Engineer: What surface does the binder cover on this target, the DUF2262 domain-containing protein from Bacillota?

Analyst: Mostly strands and their neighbouring loops, including the C-terminal tail, where acidic side chains mingle with aromatic and aliphatic ones. Every structure and binding outcome here is computed, not measured.

Engineer: The target sequence is MSNIKYNEKEEAYELPYKLWDTSQTVRFYVESEEEIMKHLSVIAQKLAKLDGSRQHIAEQIIDDGFYEGSDAEALAKVLELRNVYVDLDDEDIVVCFETGTDDGYMKDFISVELFADMFEIIDWVNS

The starting nanobody, numbered sequentially rather than by an antibody scheme, is QVQLQESGGGLVQPGGSLRLSCAASGTDVKYAALGWYRQAPGKERELVASIERRRYKKYAESVEGRFTISRDNVKNTLYLQMNSLKPEDTAMYYCRDLRTRSWGQGTQVTVSS

The predicted pose of the binder on its target:
């Protein structure tokens, strides 16, 4: 049985995938399941990089000024993966998610984008 | 340098519709992370809707199901279709490029009978 299912409301394919030791629903905003299969090796590679980058992402959040604490290891333990999705760009395969903590400062979640093997943080609420 | 120009605001009765436009230059809307924000008098600016990359869209809970964000890659323009408008939607509406943090100048939407 295929693990990939189409979500009509989101207009996206969905795949259960373990990230940061939790089960996530990864969404693919693509025109067909074939597009996922065509790029499966690169998608897997980028998801593996995300899975292994929890500490690095916490460090970057602190360095970019989106969290007032300085303990990246402590931040990494409480970061969440929300709305994990993949998009097929003309130049690369992009993996994105929303993250934050319950500490009040990050109540409005930020987006983290893996593009060209670089993580970039997008602030939806503040400059 | 990114430049954003909003248009399409105006006065409309409750239950009515408007479509806002944000003409962009210095960025390619096909690949940009773009958003619509609004600011009512005496309130802070809040995210209304955003579009990231080609297809990922996000909406504030208060507008979900009524507003639709979209773009026209040929015209390099971002849109916000606003249906079933309520007095609470009255605000100055701003377009933003989320990566460069550039803002447009805003267009006023007023929902009043």
């Amino acid at each position: 049985m295929s693990n990939i299912k189409y979500n009509e409301k989101e207009e996206a394919y969905e795949l259960p995938y373990k990230l940061w030791d939790t089960s996530q629903t990864v969404r693919f905003y693509v025109e067909s399941e074939e597009e996922i299969m065509k790029h499966l090796s690169v998608i897997a590679q980028k998801l593996a990089k995300l899975d292994g980058s929890r500490q690095h992402i916490a460090e970057q959040i602190i360095d970019d000024g989106f969290y007032e604490g300085s303990d990246a290891e402590a931040l990494a333990k409480v970061l969440e993966l929300r709305n994990v999705y993949v998009d097929l760009d003309d130049e690369d395969i992009v993996v994105c998610f929303e993250t934050g903590t319950d500490d009040g400062y990050m109540k409005d979640f930020i987006s983290v984008e893996l593009f060209a093997d670089m993580f970039e943080i997008i602030d939806w609420v503040n400059s | 340098q990114v430049q954003l120009q909003e248009s399409g605001g105006g006065l409309v009765q409750p239950g009515g519709s408007l479509r806002l436009s944000c003409a962009a230059s210095g960025t390619d809307v096909k690949y940009a992370a773009l958003g619509w924000y609004r600011q009512a008098p005496g309130k802070e600016r809040e995210l209304v809707a955003s579009i990231e990359r080609r297809r990922y869209k996000k909406y504030a809970e208060s507008v979900e199901g009524r507003f639709t964000i979209s773009r026209d890659n040929v015209k390099n323009t971002l849109y916000l279709q606003m249906n079933s408008l309520k007095p609470e939607d009255t605000a100055m509406y701003y377009c933003r490029d989320l990566r460069t943090r550039s803002w447009g100048q805003g267009t006023q939407v007023t929902v009043s009978s």

The first candidate is Y56->F in the binder's CDR2. The start has no reliable pose, so Y56 has no known partners. Can this variant out-bind it?

Analyst: No, it is predicted to fall short. It removes a hydroxyl, but with neither design confidently placed, the cause is unclear.

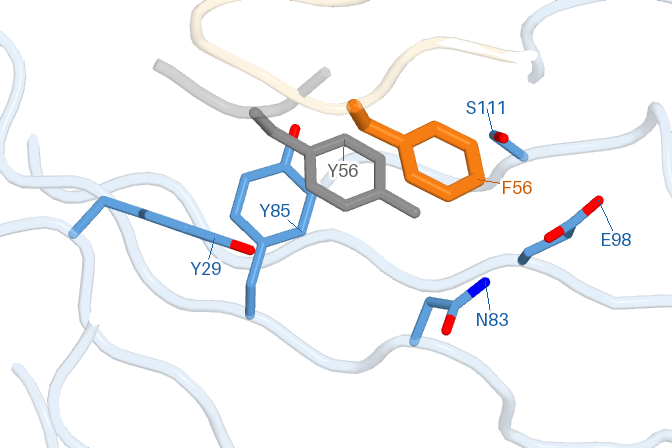
Y56->F near target Y29, N83, Y85 and E98, with the old side chain gray, the new one orange and target residues blue. Here and below, any dashes link polar atoms that lie close in one sampled model; some don't hold up in repeat predictions, and the text doesn't count them.

Engineer: Give me a call on R96->Y with R99->I, both in CDR3 and without known contacts: keep, cut or indifferent?

Analyst: Cut; predicted binding worsens. The pose remains uncertain, and neither substitution can be singled out.

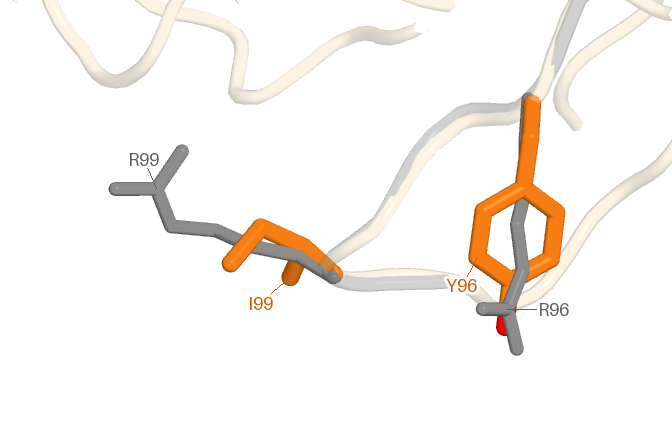
R96->Y and R99->I, with the old binder laid onto the new pose and no target residue close enough to draw.

Engineer: Would R53->L, at another unplaced CDR2 residue, make a stronger or weaker candidate?

Analyst: Weaker, the model suggests. A positive charge goes, but there are no dependable contacts to explain the result.

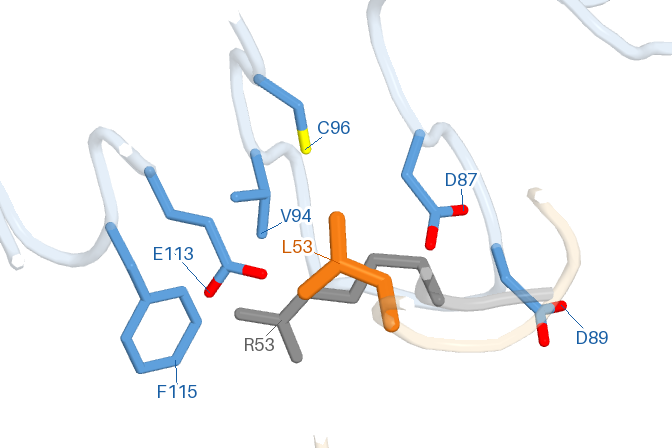
R53->L near target D87, V94, E113 and F115.

Engineer: Should R53->Y with L98->W in CDR3, again without known partners, bind worse than the start?

Analyst: Yes, worse in the prediction. The added rings bring no settled pose, so the start remains the incumbent, our best so far.

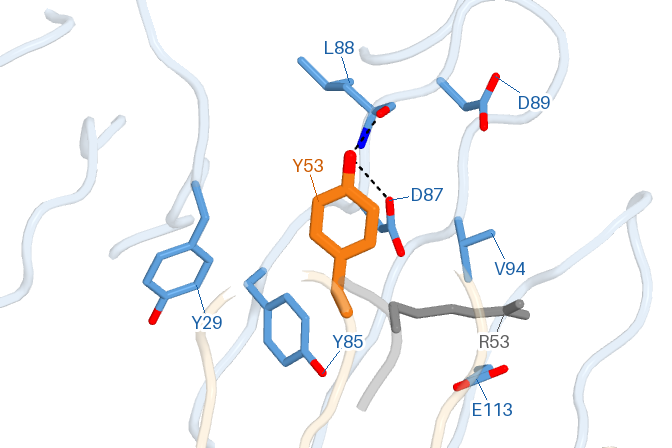
R53->Y near target Y85, D87, V94 and E113.

Engineer: Would replacing two unplaced arginines, R54->F in CDR2 and R99->I, help or hurt?

Analyst: Help, by the prediction, and this becomes the incumbent. A confident pose appears, with binder F54 against target D87, L88, D89, D92, V94 and F115, and binder I99 against target E120. The ring plausibly finds nonpolar company in V94 and F115, though the two substitutions share the credit.

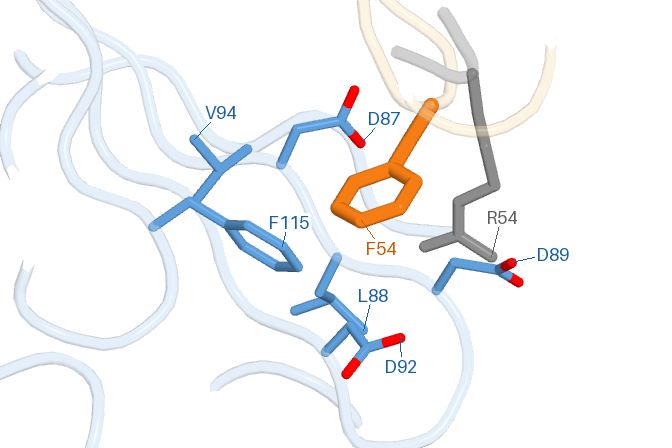
R54->F among target D87, L88, D89, D92, V94 and F115.

Engineer: Say we add I99->M and R101->S in CDR3. I99 touches target E120, and R101 rests on target F66 and D123. Gain, loss or no real change?

Analyst: A large predicted loss, with no reliable pose left. Serine may be too short to replace arginine's packing, but the methionine could also be responsible.

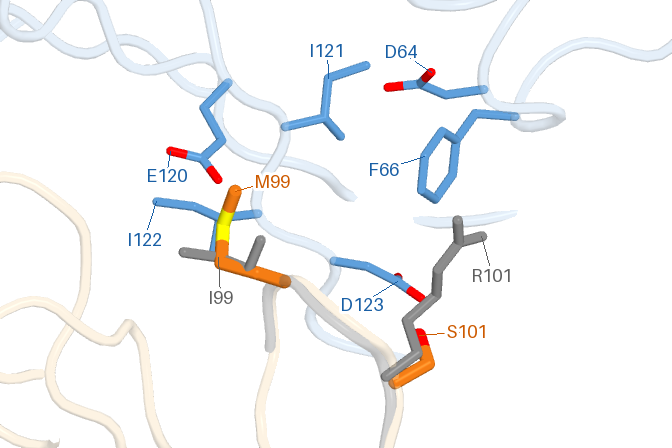
I99->M and R101->S laid onto the earlier pose, near target F66, E120 and D123.

Engineer: Binder R55 in CDR2 lies against target Y29 and V30, forms a salt bridge with E31 and hydrogen-bonds through its backbone to D87. Can R55->K out-bind the incumbent?

Analyst: No, it ties in the prediction, so R55 stays. Lysine keeps the backbone bond, pairs its charge with D87 instead and bonds to target L88's backbone, while binder Y56 loses a hydrogen bond to target E98. One acidic partner seems to compensate for another.

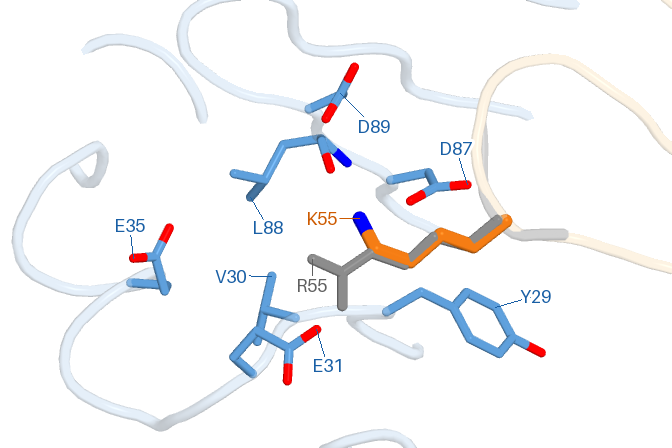
R55->K near target Y29, V30, E31, D87 and L88.

Engineer: Binder R53 now touches target F115 and forms salt bridges with E113 and E120. Binder L98 sits on target I122 and W124, with a backbone-to-backbone hydrogen bond to D123. Keep or cut R53->L with L98->W?

Analyst: Cut; predicted binding worsens sharply, and the pose becomes uncertain. Leucine cannot form salt bridges and tryptophan may crowd its site, but their effects are inseparable here.

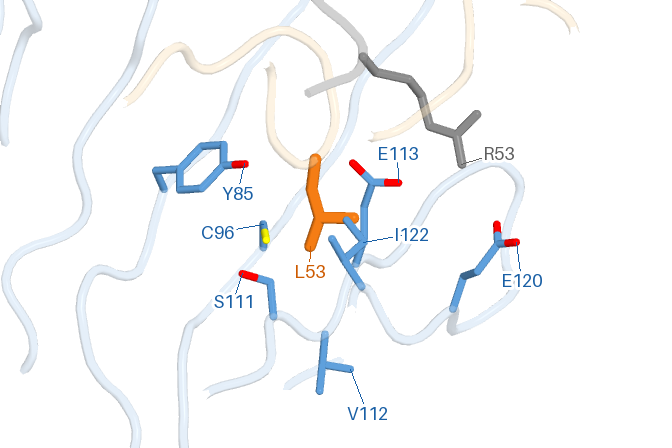
R53->L laid onto the earlier pose, near target E113, E120 and I122.

Engineer: Would R53->Y alone, at that same arginine between the glutamates, be stronger or weaker?

Analyst: Much weaker, it seems from the model, with no trustworthy pose. This isolates position 53, and suggests that a neutral ring cannot replace a long cation reaching target E113 and E120.

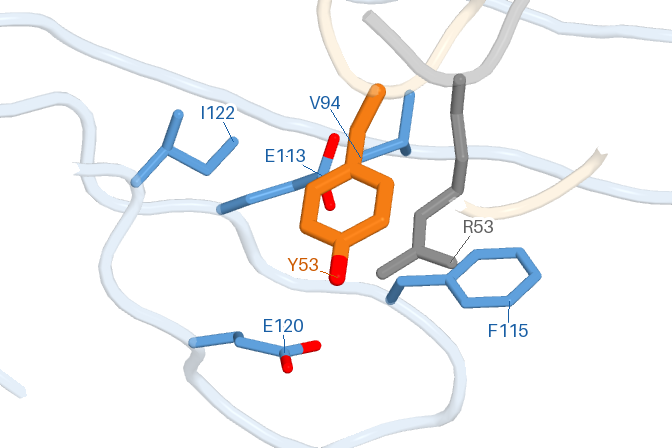
R53->Y laid onto the earlier pose, near target E113, F115 and E120.

Engineer: Take R55->D with R101->A, where R55 pairs with target E31 and R101 contacts target F66 and D123. Should that bind worse?

Analyst: Yes, far worse as computed, and confidence in the pose goes. Aspartate would face acidic E31 and D87, while alanine offers little to pack with. Either could account for it.

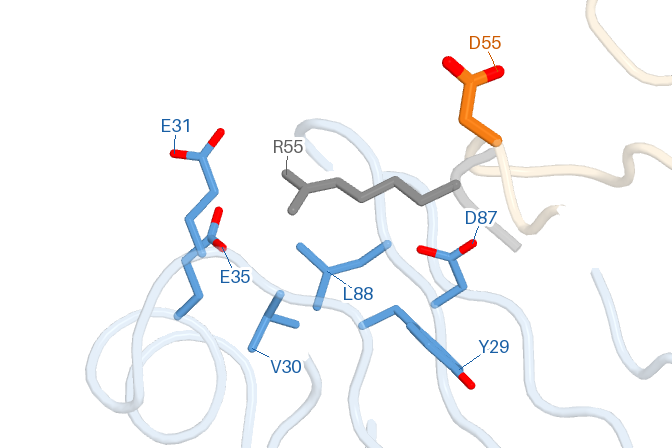
R55->D laid onto the earlier pose, near target Y29, E31 and D87.

Engineer: Would L98->F help or hurt, given leucine's seat on target I122 and W124 and its backbone bond to D123?

Analyst: Hurt, the prediction says. Phenylalanine still touches both hydrophobic residues, but the backbone bond goes, as does binder R101's contact with D123. New contacts from binder Y31 to target D92 and binder R53 to target V94 do not compensate. The ring probably displaces the loop.

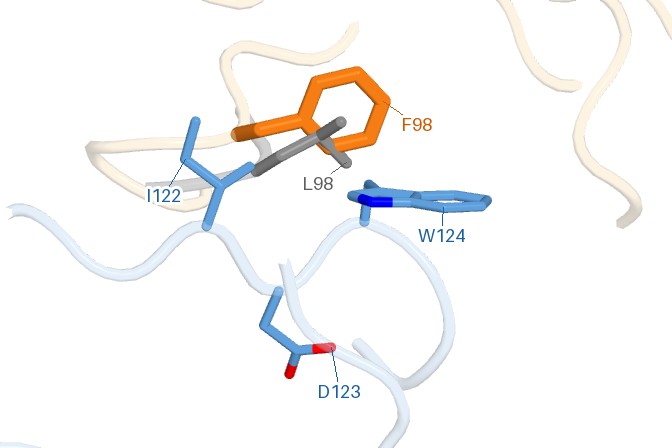
L98->F beside target I122, D123 and W124.

Engineer: Say we put L98->Y at that same seat. Gain, loss or no real change?

Analyst: A predicted loss. Tyrosine also keeps the packing and loses the backbone bond. Binder R96 and R101 let go of D123 through a lost salt bridge and lost packing respectively, and binder K58 leaves W124. Both rings appear too bulky for close backbone pairing.

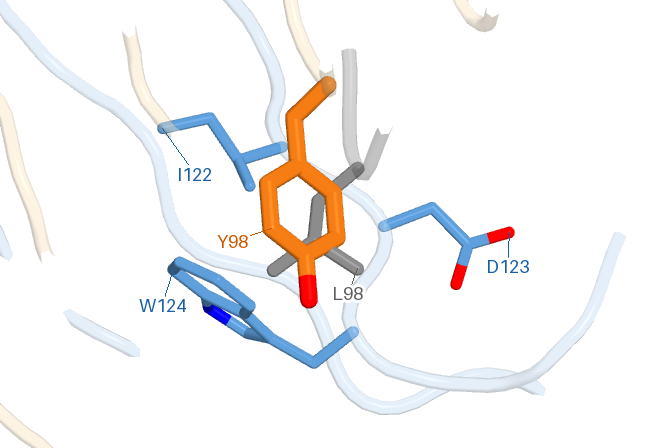
L98->Y beside target I122, D123 and W124.

Engineer: Binder R96 forms a salt bridge with target D123 and bonds to its backbone, while R101 lies on D123 and F66. Can R96->K with R101->P out-bind the incumbent?

Analyst: No, it is expected to fall far short, with no dependable pose. Lysine retains the charge, whereas proline removes a long side chain and constrains the backbone. That makes position 101 suspect, though it never changes alone.

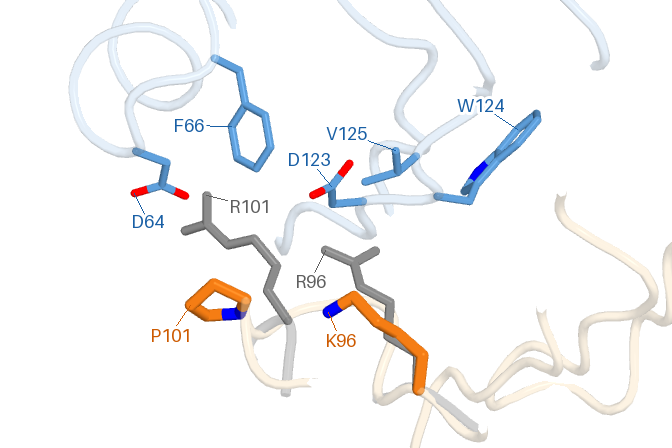
R96->K and R101->P laid onto the earlier pose, near target F66, D123 and W124.

Engineer: Your call on R53->P, replacing the arginine that meets target E113, F115 and E120?

Analyst: Cut; modelled binding drops steeply and the pose is unresolved. Proline may distort CDR2, but the simplest reading is that it shares a shortcoming with leucine and tyrosine: no positive charge.

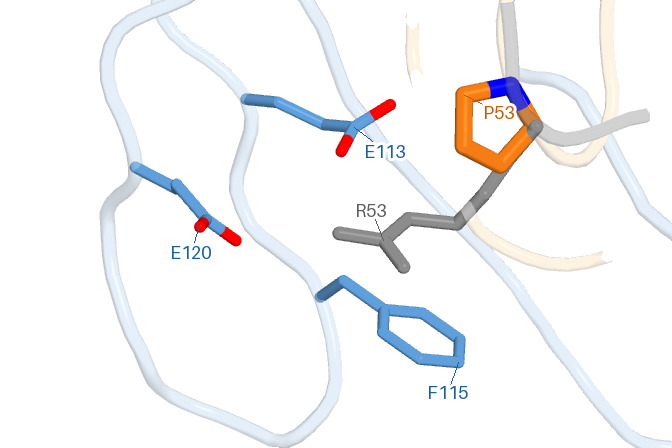
R53->P laid onto the earlier pose, near target E113, F115 and E120.

Engineer: Binder E52 in CDR2 hydrogen-bonds to target Y85 and sits close to target E113. Would E52->I be stronger or weaker?

Analyst: Much stronger, the model suggests, making it the incumbent. Isoleucine nestles against target I122 and W124, binder R53 gains contact with target V94, and binder F54 gains a backbone bond to target D87. Removing repulsion from E113 while covering hydrophobic surface probably outweighs the lost hydrogen bond.

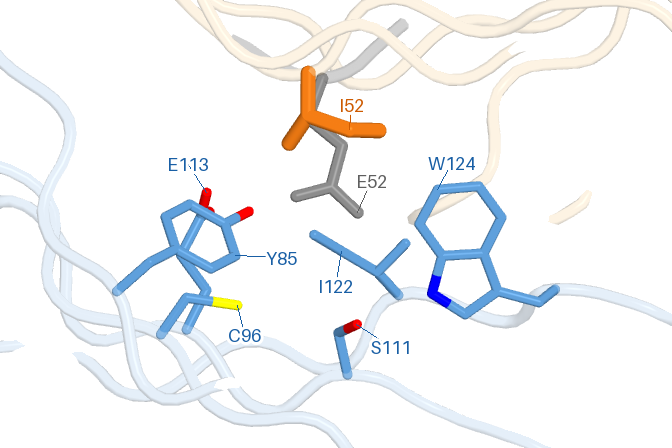
E52->I near target Y85, E113, I122 and W124.

Engineer: Binder A33 in CDR1 touches target I122. Should A33->M bind worse than this incumbent?

Analyst: Yes, far worse by the prediction. Methionine reaches target E113 as well as I122, but binder I52 comes off I122 and binder L98 loses its backbone bond to target D123. The longer side chain seems to wedge its neighbours away.

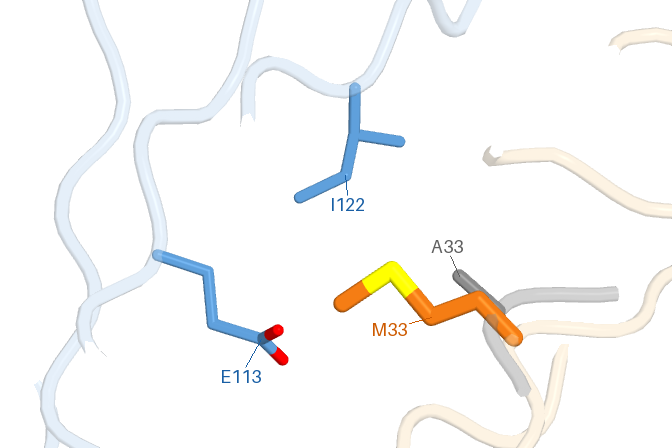
A33->M beside target E113 and I122.

Engineer: Binder Y31, also in CDR1, leans on target F115. Would Y31->K help or hurt?

Analyst: It is predicted to help, and is carried forward. Lysine trades the aromatic contact for a salt bridge with target D92. Complementing that acid is apparently worth more, perhaps because binder F54 already covers F115.

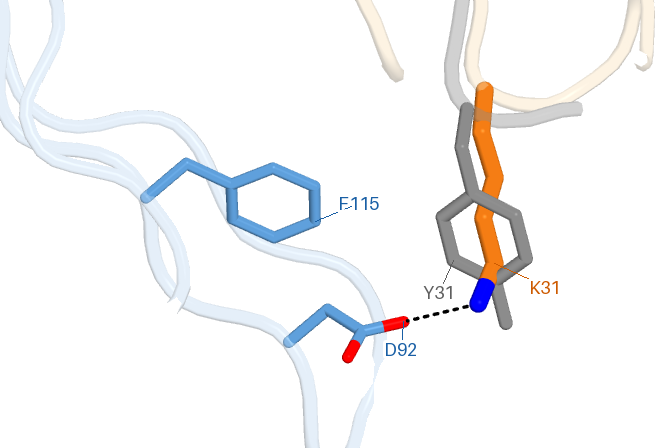
Y31->K near target D92 and F115.

Engineer: Say we make R96->Y alone, replacing the arginine that holds target D123 by charge and by a bond to its backbone. Gain, loss or no real change?

Analyst: A predicted gain, so it is kept. Tyrosine settles on target V125. In the binder's framework, Y37 moves its hydrogen bond from W124's backbone to V125's and packs there, while R45 gains a backbone bond to target N126. Binder A33 leaves I122 and L98 loses packing on D123, but a closer grip on the tail seems to repay that. This substitution fared worse when paired with R99->I on the start, so context likely matters.

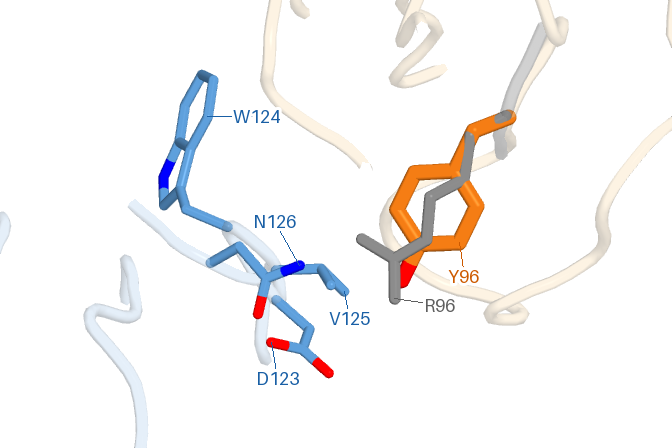
R96->Y near target D123, W124, V125 and N126.

Engineer: Which design is best overall?

Analyst: That last one, carrying Y31->K, E52->I, R54->F, R96->Y and R99->I. It has a confident modelled interface and is predicted to bind far better than the start. Its sequence is QVQLQESGGGLVQPGGSLRLSCAASGTDVKKAALGWYRQAPGKERELVASIIRFRYKKYAESVEGRFTISRDNVKNTLYLQMNSLKPEDTAMYYCYDLITRSWGQGTQVTVSS

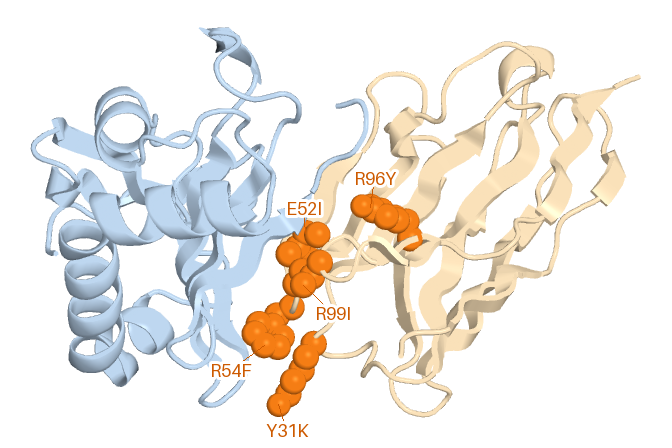
The whole final complex, with the target pale blue, the binder pale orange and side chains that differ from the start as orange spheres.

Engineer: What does this target want from a binder?

Analyst: The predictions favor nonpolar cover along target I122, W124 and V125: isoleucine at binder 52, leucine at 98 with its backbone paired to D123, and tyrosine at 96, supported by framework Y37, L47 and W103. Binder F54 against target V94 and F115, and I99, now on I122, belong to the favored design, although they arrive together.

Around that packing, they favor cations facing acids: binder K31 at target D92, R53 at E113, and arginine or lysine at 55 near E31 and D87. Binder Y56, which bonds to target N83 and E98, and R101 on target F66 and D123 are best retained, on less direct evidence.

They disfavor an acid at 52, a neutral residue at 53, extra bulk at 33 and aromatic rings at 98. Added size seems useful only where it leaves neighbouring packing and the backbone bond to D123 intact.